# Blue-light sensor binder: a residue-by-residue walk through the variants

The target is a "sensors of blue-light using FAD" (BLUF) protein from *Methylomagnum ishizawai*.

Target sequence: MLVQVIYASRAIRPFSDRDLVLLLRKSRDRNRRHGITGMLVYQEPIFLQVLEGEAGELEPVWRDIAADPRHGQIVELRSGPVESRDYGEWSMGFFNASWNGCAALAGYTRFLDLDFSPEGFAMAPERAIAFMRWIRDAGMGL

Starting binder, the first parent: SKLEKIELANKIADAIFEYVEKNDNLSDEDISKILSILYTLEKLLNEEIFEKIIKIYKKLKKKYGADKISDLYLEFIEELIKNR

Predicted complex (target, then binder):
């Protein structure tokens, strides 16, 4: 059974470029081994992530992520069965404003009033989901 | 001057896009070089240039696979960090 989990969280400390590279390499390797796909968004200090995979493979990975001491205030925005993958092209796609220079873009302006926090996303999870889809569809995810 | 740098960057982005459009068989080394150039152009923080960069990313991902492009980009960033 294919499932999807979308969550937001707050990094305990800002992630450096090196921290992000290490996180992404490990996450991509793990996801490949478990048939998991998804995308990670980092807008310091906030993580926003989607994971997709078979329930038996995804549950233990999700449990490890939830227990990771490098972030907290974890809010599950969406969870459950899906008919197909939304991010199947990536073991872990990613978006980071510092690497892409995209914060100045006009298309980003529709999300400038979005409360980038686990609390804010919990109040409007559909906006967090729309933001991730915009990143995917605009071609900004790497 | 900054204006001259932006004009040159736009020409470089246009040339890269045409190169990627015309070639279906770029090597990993070729793609890595393209990604390194795009990284430099992003630092100009110019909207027009970044929109062109996004189009190049989309074409590369379509032709070579999004996961491969992600791998090559992360390898480039890691090398950049090591050489700082």
């Amino acid at each position: 059974m294919l499932v999807q989990v979308i969550y937001a969280s707050r990094a305990i400390r800002p992630f450096s470029d090196r921290d992000l590279v290490l996180l992404l390499r490990k996450s991509r390797d793990r996801n490949r081994r478990h048939g998991i796909t998804g995308m990670l968004v980092y807008q310091e200090p906030i993580f926003l992530q989607v994971l997709e995979g078979e329930a038996g493979e995804l549950e233990p990975v999700w449990r490890d992520i939830a227990a990771d001491p490098r972030h907290g205030q974890i809010v599950e925005l969406r969870s459950g069965p899906v008919e197909s993958r939304d991010y199947g092209e990536w073991s872990m796609g990613f978006f980071n404003a510092s690497w892409n220079g995209c914060a100045a873009l006009a298309g980003y302006t529709r999300f400038l009033d979005l409360d980038f926090s686990p609390e804010g996303f919990a109040m409007a999870p559909e906006r967090a989901i729309a933001f991730m889809r915009w990143i995917r569809d605009a071609g900004m995810g790497l | 001057s900054k204006l001259e740098k932006i004009e040159l960057a736009n020409k470089i982005a246009d040339a890269i896009f045409e190169y990627v459009e015309k070639n279906d068989n770029l090597s990993d080394e070729d793609i890595s070089k393209i990604l390194s150039i795009l990284y430099t152009l992003e630092k100009l923080l110019n909207e027009e240039i970044f929109e062109k960069i996004i189009k190049i990313y989309k074409k590369l991902k379509k032709k070579y696979g999004a996961d491969k492009i992600s791998d090559l980009y992360l390898e480039f960033i890691e090398e950049l960090i090591k050489n700082r």

Everything below is computed: a structure prediction model supplies both the poses and the verdict on each change, and no assay has tested any of it.

## Phenylalanine 50 to alanine, with alanine 66 to lysine

Phe50, on the binder's third helix, packs against the target's Cys102 and Leu105. Ala66, at the start of the fourth helix, sits against the target's Glu89 and Trp90. This variant trims the first side chain to a stub and gives the second a long, charged one.

The calculation strongly disfavors the pair, so the parent is unchanged. The model no longer settles on a reliable pose, which leaves no new contacts to read. Losing a large greasy ring from a greasy contact is a plausible cause, but the lysine arrives at the same time and could share the blame.

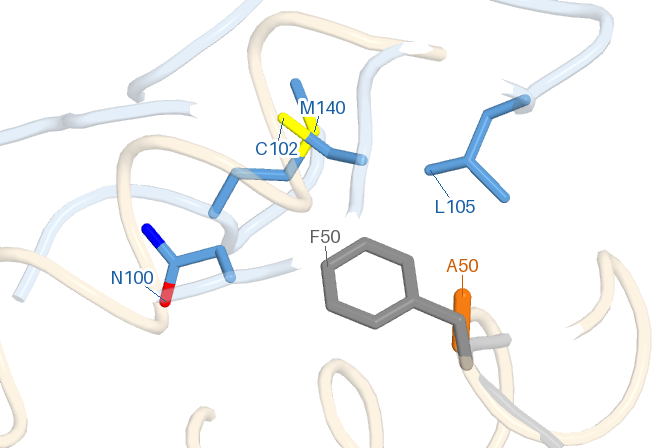
Phenylalanine 50 to alanine, with the variant laid onto the earlier design's pose: old side chain gray, new one orange, and the target's Asn100, Cys102, Leu105 and Met140 in blue. The close-ups each come from a single predicted structure, whose polar contacts are dashed; the description keeps to bonds found in a majority of the models.

## Isoleucine 81 to lysine

Ile81 lies near the end of the binder's fourth helix, where it packs on the target's Asp17 and Arg18. Lysine keeps the length but adds a positive charge, with an acid close by.

The change is predicted to be strongly deleterious, and the parent stays. Lys81 does form a salt bridge with the target's Asp17, but the binder's Arg84 loses its own salt bridge to that same aspartate. The new charge pairing seems to replace an old one rather than add to it, while the greasy contact with Arg18 disappears.

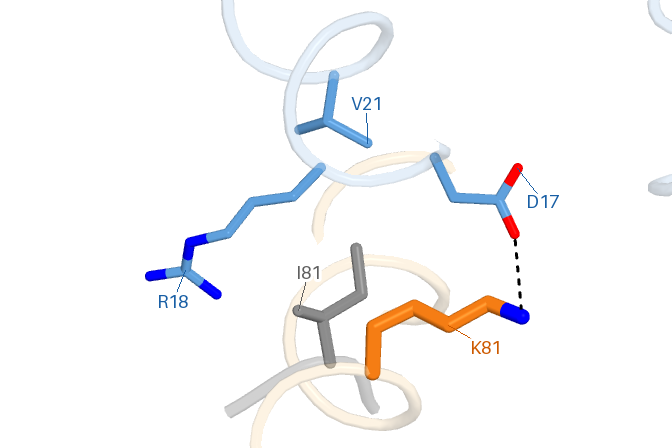
Isoleucine 81 to lysine, beside the target's Asp17, Arg18 and Val21.

## Isoleucine 77 to phenylalanine, with glutamate 78 to isoleucine

These neighbors sit midway along the fourth helix. Ile77 packs on the target's Val21 and Trp99. Glu78 also rests on Val21 and forms a salt bridge with the target's Arg25. The variant puts a ring at 77 and a greasy side chain at 78.

The pair is disfavored by the calculation and is not kept. Phe77 holds on to Trp99 but not Val21, and Ile78 touches only Val21. An uncharged side chain cannot pair with Arg25, which probably hurts, though the two changes can't be separated here.

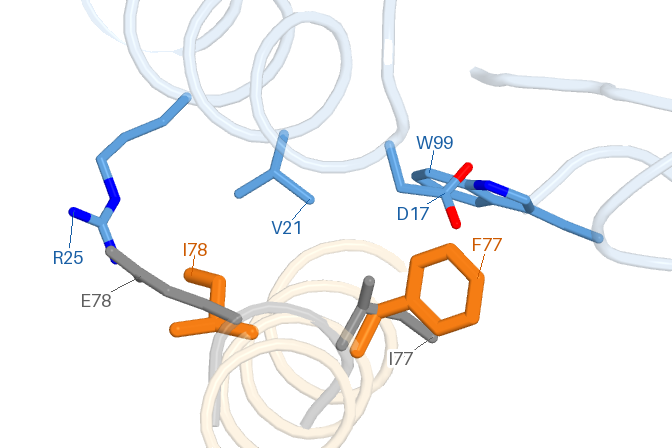
Isoleucine 77 to phenylalanine and glutamate 78 to isoleucine, near the target's Asp17, Val21, Arg25 and Trp99.

## Glutamate 75 to aspartate

Glu75, on the fourth helix, makes only marginal contact with the target's Arg25. Aspartate carries the same negative charge on a side chain one carbon shorter.

This change is predicted to be beneficial, and it becomes part of the parent. Asp75 now forms a salt bridge with Arg25, and the binder's Ser70 gains a contact with the target's Phe94. The simplest inference is that the shorter acid places its charge better for this arginine.

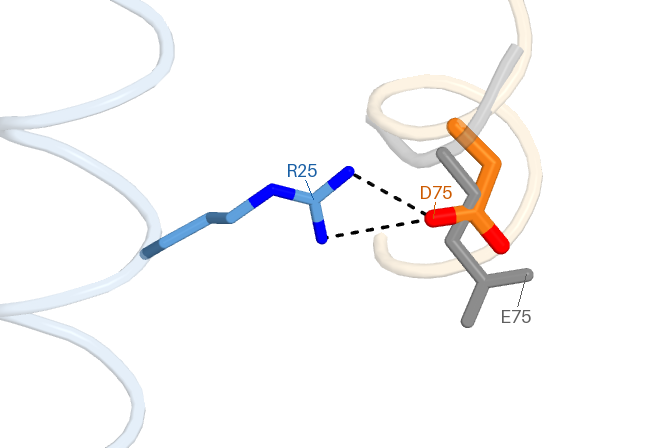
Glutamate 75 to aspartate, facing the target's Arg25.

## Leucine 45 to arginine

Leu45 sits in a loop of the binder and only grazes the target's Gly101. Arginine is longer and positively charged.

The calculation sees no real difference, so the parent remains as it is. Arg45 packs more fully on Gly101, but glycine has no side chain for the new charge to pair with, which may be why the extra contact earns nothing.

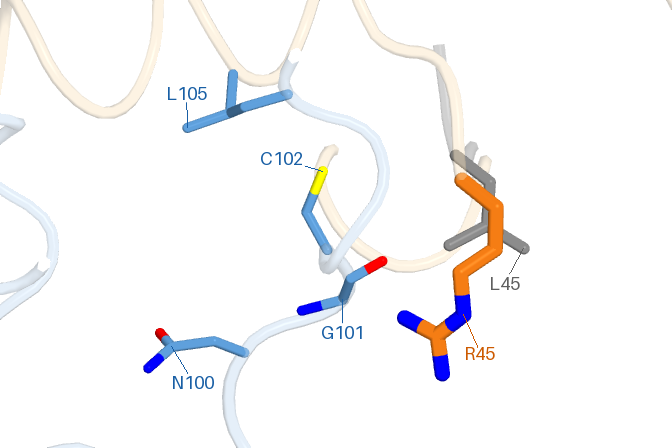
Leucine 45 to arginine, by the target's Asn100, Gly101, Cys102 and Leu105.

## Glutamate 42 to threonine, with glutamate 47 to methionine

Glu42, on the second helix, packs on the target's Asn100. Glu47, on the third, has slight contact with the target's Leu105 and Ala106. Both acids give way to uncharged residues.

Together the changes are predicted to be neutral, and neither is carried forward. Thr42 has only a light touch on Trp99 and Asn100, while Met47 reaches Cys102. A weaker contact at one position may offset a better one at the other, but the pair can't show that directly.

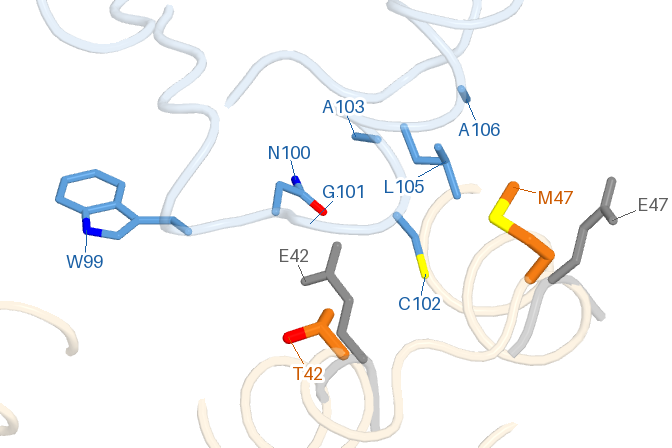
Glutamate 42 to threonine and glutamate 47 to methionine, around the target's Trp99, Asn100, Gly101, Cys102, Ala103, Leu105 and Ala106.

## Isoleucine 54 to serine, with serine 70 to valine

Ile54, on the third helix, packs on the target's Gly139 and Met140. Ser70, on the fourth, uses its side chain to hydrogen-bond with the target's Trp90 and with the backbone of Leu142, and it also touches Phe94. The variant makes the greasy position polar and the polar position greasy.

The calculation disfavors this exchange, and the parent stands. Ser54 now hydrogen-bonds to the backbone of Ala138, while Val70 packs on Arg28 and Leu142. Valine's side chain cannot form hydrogen bonds, so both of serine's are gone. Binder residues Lys61, Tyr73 and Leu74 each lose a contact too, and the share owed to each change is unknown.

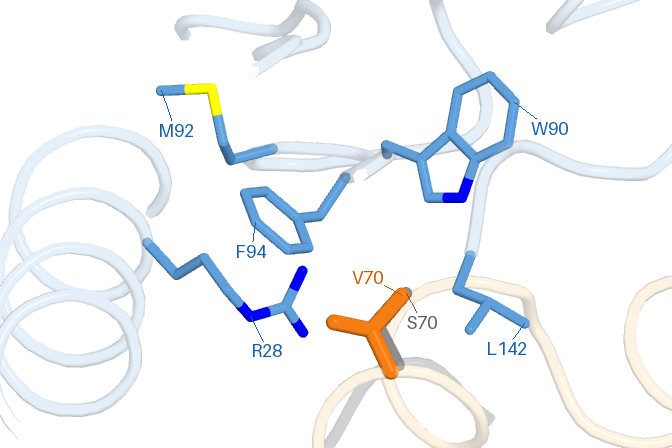
Serine 70 to valine, among the target's Arg28, Trp90, Met92, Phe94 and Leu142.

## Tyrosine 39 to valine, with isoleucine 77 to tyrosine

Tyr39, on the second helix, packs on the target's Trp99. Ile77 contacts Trp99 from the fourth helix and also reaches Val21. One position loses a ring and the other gains one.

The result is strongly disfavored, and nothing is kept. Val39 has no lasting contact with the target, and Tyr77 keeps Trp99 but loses Val21. Valine is probably too small to replace the tyrosine against Trp99, though the change at 77 may be just as costly.

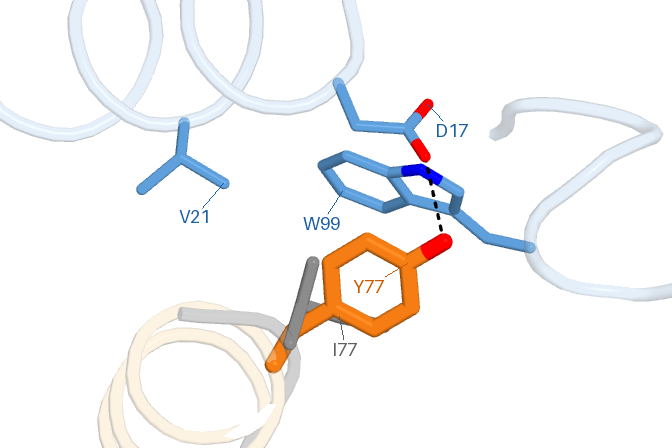
Isoleucine 77 to tyrosine, next to the target's Asp17, Val21 and Trp99.

## Glutamate 42 to lysine, with leucine 74 to methionine

Glu42 packs on the target's Asn100. Leu74, on the fourth helix, nestles among the target's Leu24, Arg25, Phe94 and Trp99. The variant reverses the charge at 42 and swaps a branched greasy side chain for a straight, flexible one at 74.

The pair is predicted to be deleterious, leaving the parent as it was. Lys42 moves onto Trp99, while Met74 keeps only Leu24. Phe50 shifts toward Trp99 and Ala104, and hydrogen bonds from Lys61 and from the backbone of Asp67 are lost. Methionine's poorer packing is a reasonable suspect, but the lysine isn't cleared.

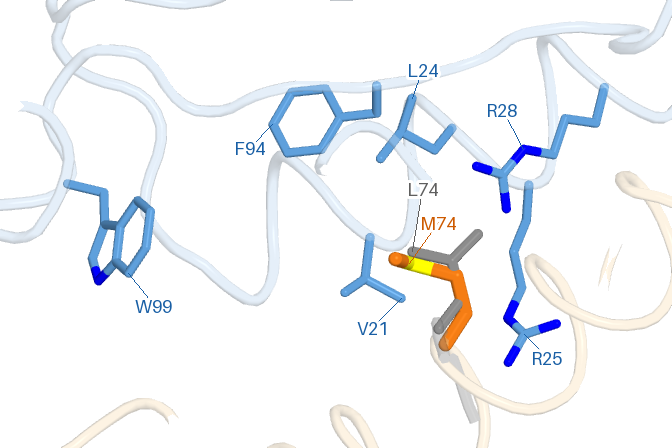
Leucine 74 to methionine, with the target's Val21, Leu24, Arg25, Arg28, Phe94 and Trp99.

## Tyrosine 73 to valine

Tyr73, on the fourth helix, packs on the target's Phe94 and Leu142, and its side chain hydrogen-bonds to the backbone of Trp99. Valine is smaller and has neither ring nor hydroxyl.

The calculation disfavors it, so tyrosine stays. Val73 still touches Phe94 and Leu142, but the hydrogen bond is gone, and so are Ser70's contact with Phe94 and Leu74's with Trp99. The loss of aromatic bulk is a likely reason.

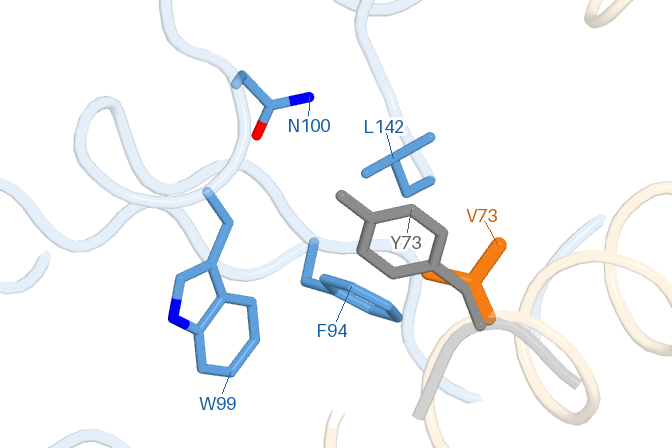
Tyrosine 73 to valine, by the target's Phe94, Trp99, Asn100 and Leu142.

## Glutamate 47 to glutamine, with phenylalanine 50 to tyrosine

Glu47 has little contact with the target's Leu105 and Ala106. Phe50 packs on Cys102 and Met140. Glutamine removes a charge, and tyrosine adds a hydroxyl to the ring.

This pair comes out level with the parent, which is retained. Gln47 packs on Leu105, Tyr50 keeps both of phenylalanine's contacts, and Ser70 loses Phe94. Keeping an aromatic ring at 50 probably preserves most of what matters there.

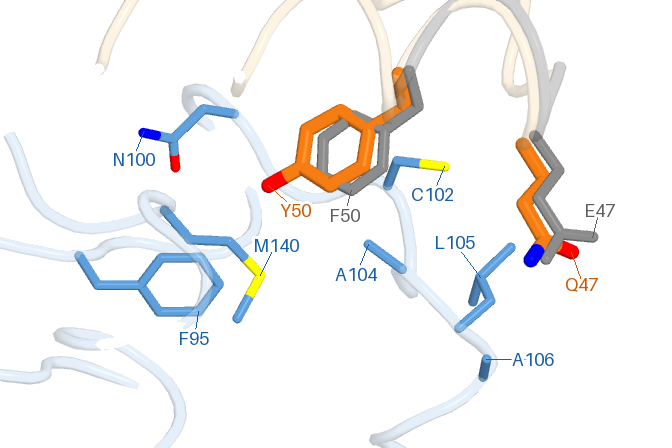
Glutamate 47 to glutamine and phenylalanine 50 to tyrosine, near the target's Phe95, Asn100, Cys102, Ala104, Leu105, Ala106 and Met140.

## Leucine 74 to glutamate, with glutamate 78 to serine

Leu74 packs on the target's Leu24, Arg25, Phe94 and Trp99. Glu78 touches Val21 and pairs with Arg25. The variant puts an acid at 74 and takes one away at 78.

It is predicted to be strongly deleterious, and the parent holds. Glu74 forms salt bridges with Arg25 and Arg28, and Ser78 hydrogen-bonds to Arg25. Even so, 74's contacts with Leu24, Phe94 and Trp99 vanish, and Asp67 lets go of Arg28. New charge pairs apparently don't repay a charged group placed among greasy residues, although the serine may contribute.

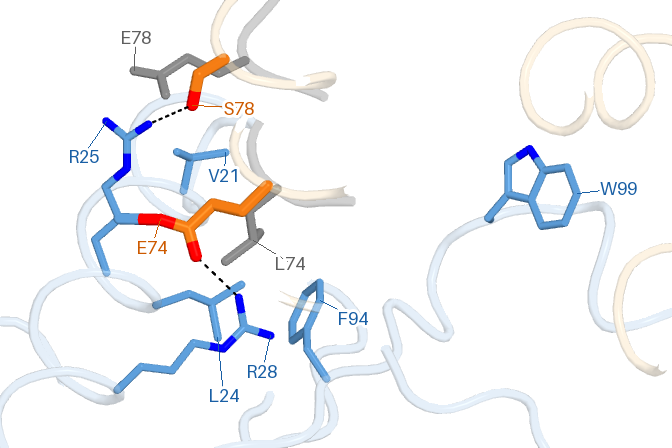
Leucine 74 to glutamate and glutamate 78 to serine, among the target's Val21, Leu24, Arg25, Arg28, Phe94 and Trp99.

## Lysine 58 to tryptophan, with isoleucine 81 to glutamine

Lys58, on the third helix, packs on the target's Ala138 and Gly139. Ile81 packs on Asp17 and Arg18. The variant has a bulky ring system at 58 and an uncharged polar side chain at 81.

The calculation strongly disfavors the pair, and neither change survives. Trp58 finds no stable contact, and Gln81 only skims Asp17 and Arg18. Asp67 also loses its links to Arg28. Weaker greasy packing at 81 is one likely cost, with tryptophan's share unresolved.

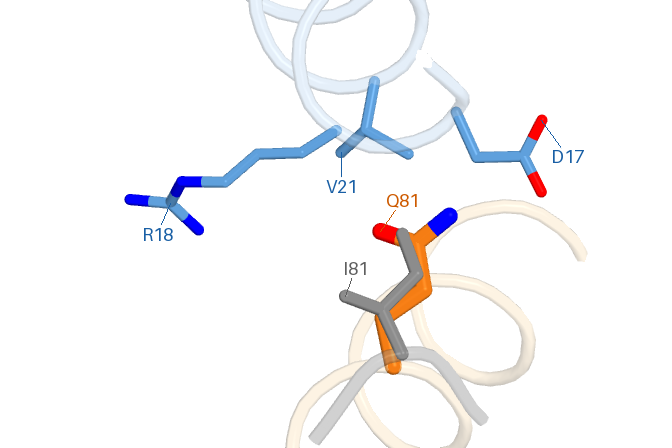
Isoleucine 81 to glutamine, beside the target's Asp17, Arg18 and Val21.

## Leucine 74 to phenylalanine

Leu74 has the same four target neighbors: Leu24, Arg25, Phe94 and Trp99. Phenylalanine is also greasy, but larger and flat.

On its own, this change is predicted to be strongly deleterious, and leucine is kept. Phe74 actually touches more of the target, adding Arg28 and Leu142 while losing Arg25. Ser70 and Tyr73 both come away from Phe94. The contacts don't fully explain so large a drop; the ring may simply be too big for the space.

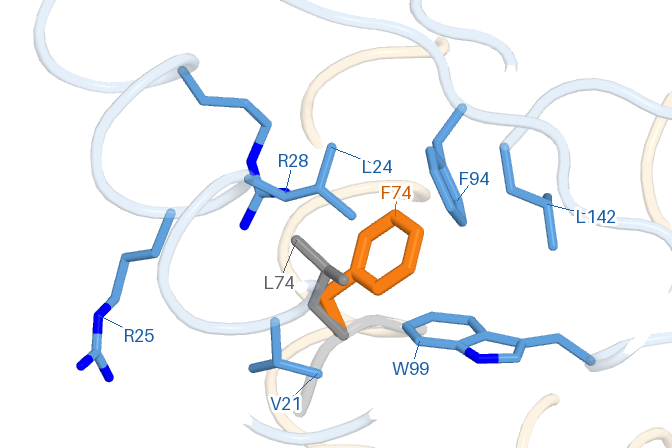
Leucine 74 to phenylalanine, with the target's Val21, Leu24, Arg25, Arg28, Phe94, Trp99 and Leu142.

## Tyrosine 39 to leucine

Tyr39 packs on the target's Trp99. Leucine stays greasy but gives up the ring.

The change is disfavored by the calculation, and the parent keeps its tyrosine. Leu39 packs on Asn100 instead of Trp99, and Ser70 loses Phe94. A greasy side chain resting on a polar neighbor is probably a poor trade for two aromatic residues in contact.

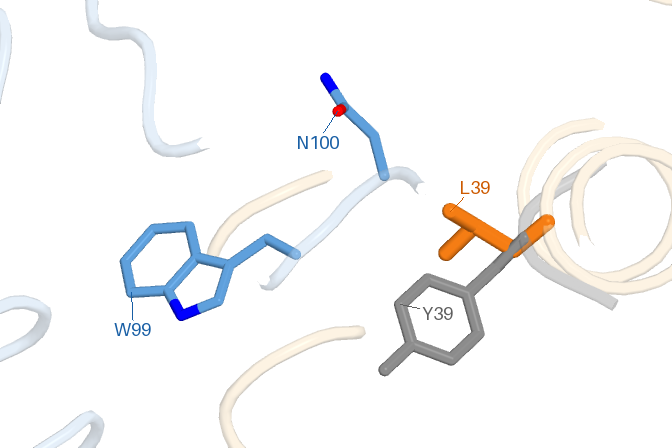
Tyrosine 39 to leucine, by the target's Trp99 and Asn100.

## Glutamate 42 to glutamine, with glutamate 78 to aspartate

Glu42 packs on the target's Asn100, and Glu78 combines contact with Val21 and a salt bridge to Arg25. Glutamine is the uncharged counterpart of glutamate; aspartate is its shorter relative.

The pair is predicted to be neutral and is not adopted. Gln42 keeps Asn100 and hydrogen-bonds to the backbone of Gly101, while Asp78 preserves both of glutamate's contacts. With the charge at 78 retained, little seems to be lost.

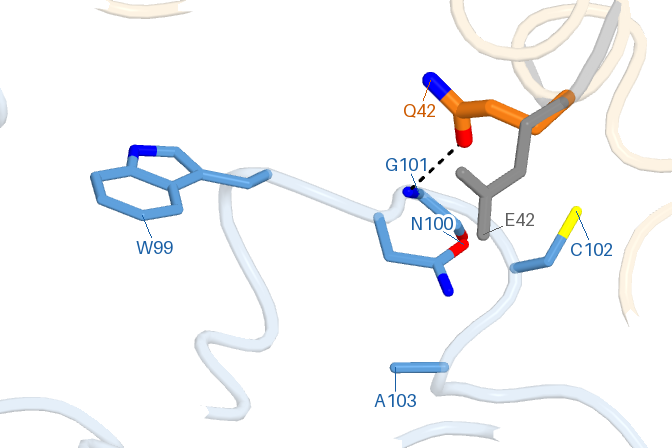
Glutamate 42 to glutamine, around the target's Trp99, Asn100, Gly101, Cys102 and Ala103.

## Glutamate 42 to glutamine, with tyrosine 73 to phenylalanine

Glu42 again starts out against the target's Asn100. Tyr73 packs on Phe94 and Leu142 and hydrogen-bonds to the backbone of Trp99. Phenylalanine keeps the ring and drops the hydroxyl.

This combination is predicted to be beneficial, and both changes join the parent. Gln42 now hydrogen-bonds to the backbone of Trp99, while Phe73 packs on Trp99, Asn100 and Leu142. Asp67 loses Arg28, but Ser70's backbone picks up a hydrogen bond to it. A greasy ring against Trp99 plausibly helps, though no variant tests phenylalanine 73 alone.

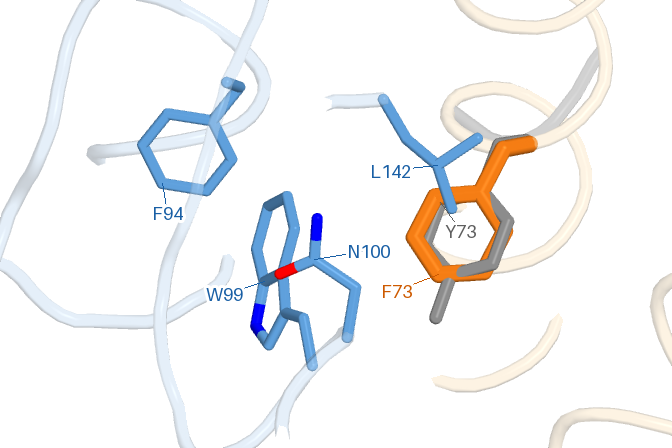
Tyrosine 73 to phenylalanine, near the target's Phe94, Trp99, Asn100 and Leu142.

## The final design

The best design overall carries glutamine 42, phenylalanine 73 and aspartate 75. It is predicted to be far better than the starting binder, with a confidently modelled interface.

Final binder: SKLEKIELANKIADAIFEYVEKNDNLSDEDISKILSILYTLQKLLNEEIFEKIIKIYKKLKKKYGADKISDLFLDFIEELIKNR

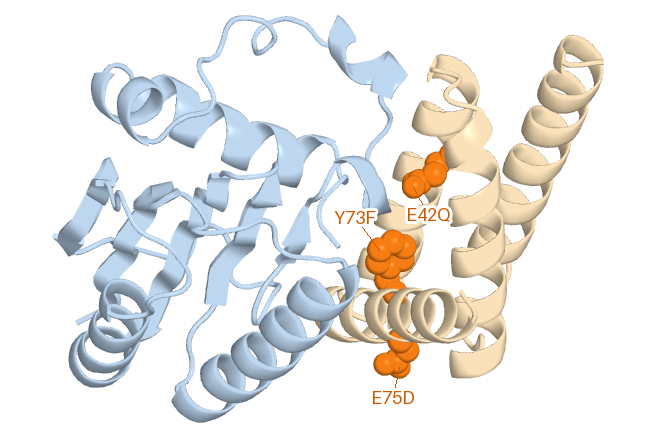
The whole final complex, with the target pale blue, the binder pale orange and the side chains that differ from the start shown as orange spheres.

## What this target wants from a binder

The predictions favor a greasy core around the target's Trp99. Position 74 wants leucine: phenylalanine fails alone, and methionine and glutamate fail in company. Position 39 favors tyrosine over leucine, and probably over valine. At 73, valine is too little, while phenylalanine does well alongside glutamine 42. Position 50 appears to need a ring, since tyrosine is tolerated there and the variant with alanine collapses. Isoleucine is the safest choice at 77 and 81; lysine at 81 is costly by itself.

Around that core, the target's arginines call for acids. Aspartate at 75 is the clearest single gain, pairing with Arg25. Position 78 accepts glutamate or aspartate, and both variants without an acid there do worse, though each carries a second change. Asp67 and Asp71 also pair with target arginines in the final model, but neither is tested.

At the edges, serine 70 offers hydrogen bonds that valine cannot, a lesson blurred by the simultaneous change at 54. Glutamine at 42 is neutral in one pair and part of a gain in another. Positions 45 and 47 look forgiving.

What the predictions advise against is putting charge into the greasy core, shrinking its rings, or judging a change by its contacts alone: a new salt bridge or a larger contact surface can still come with a much worse result.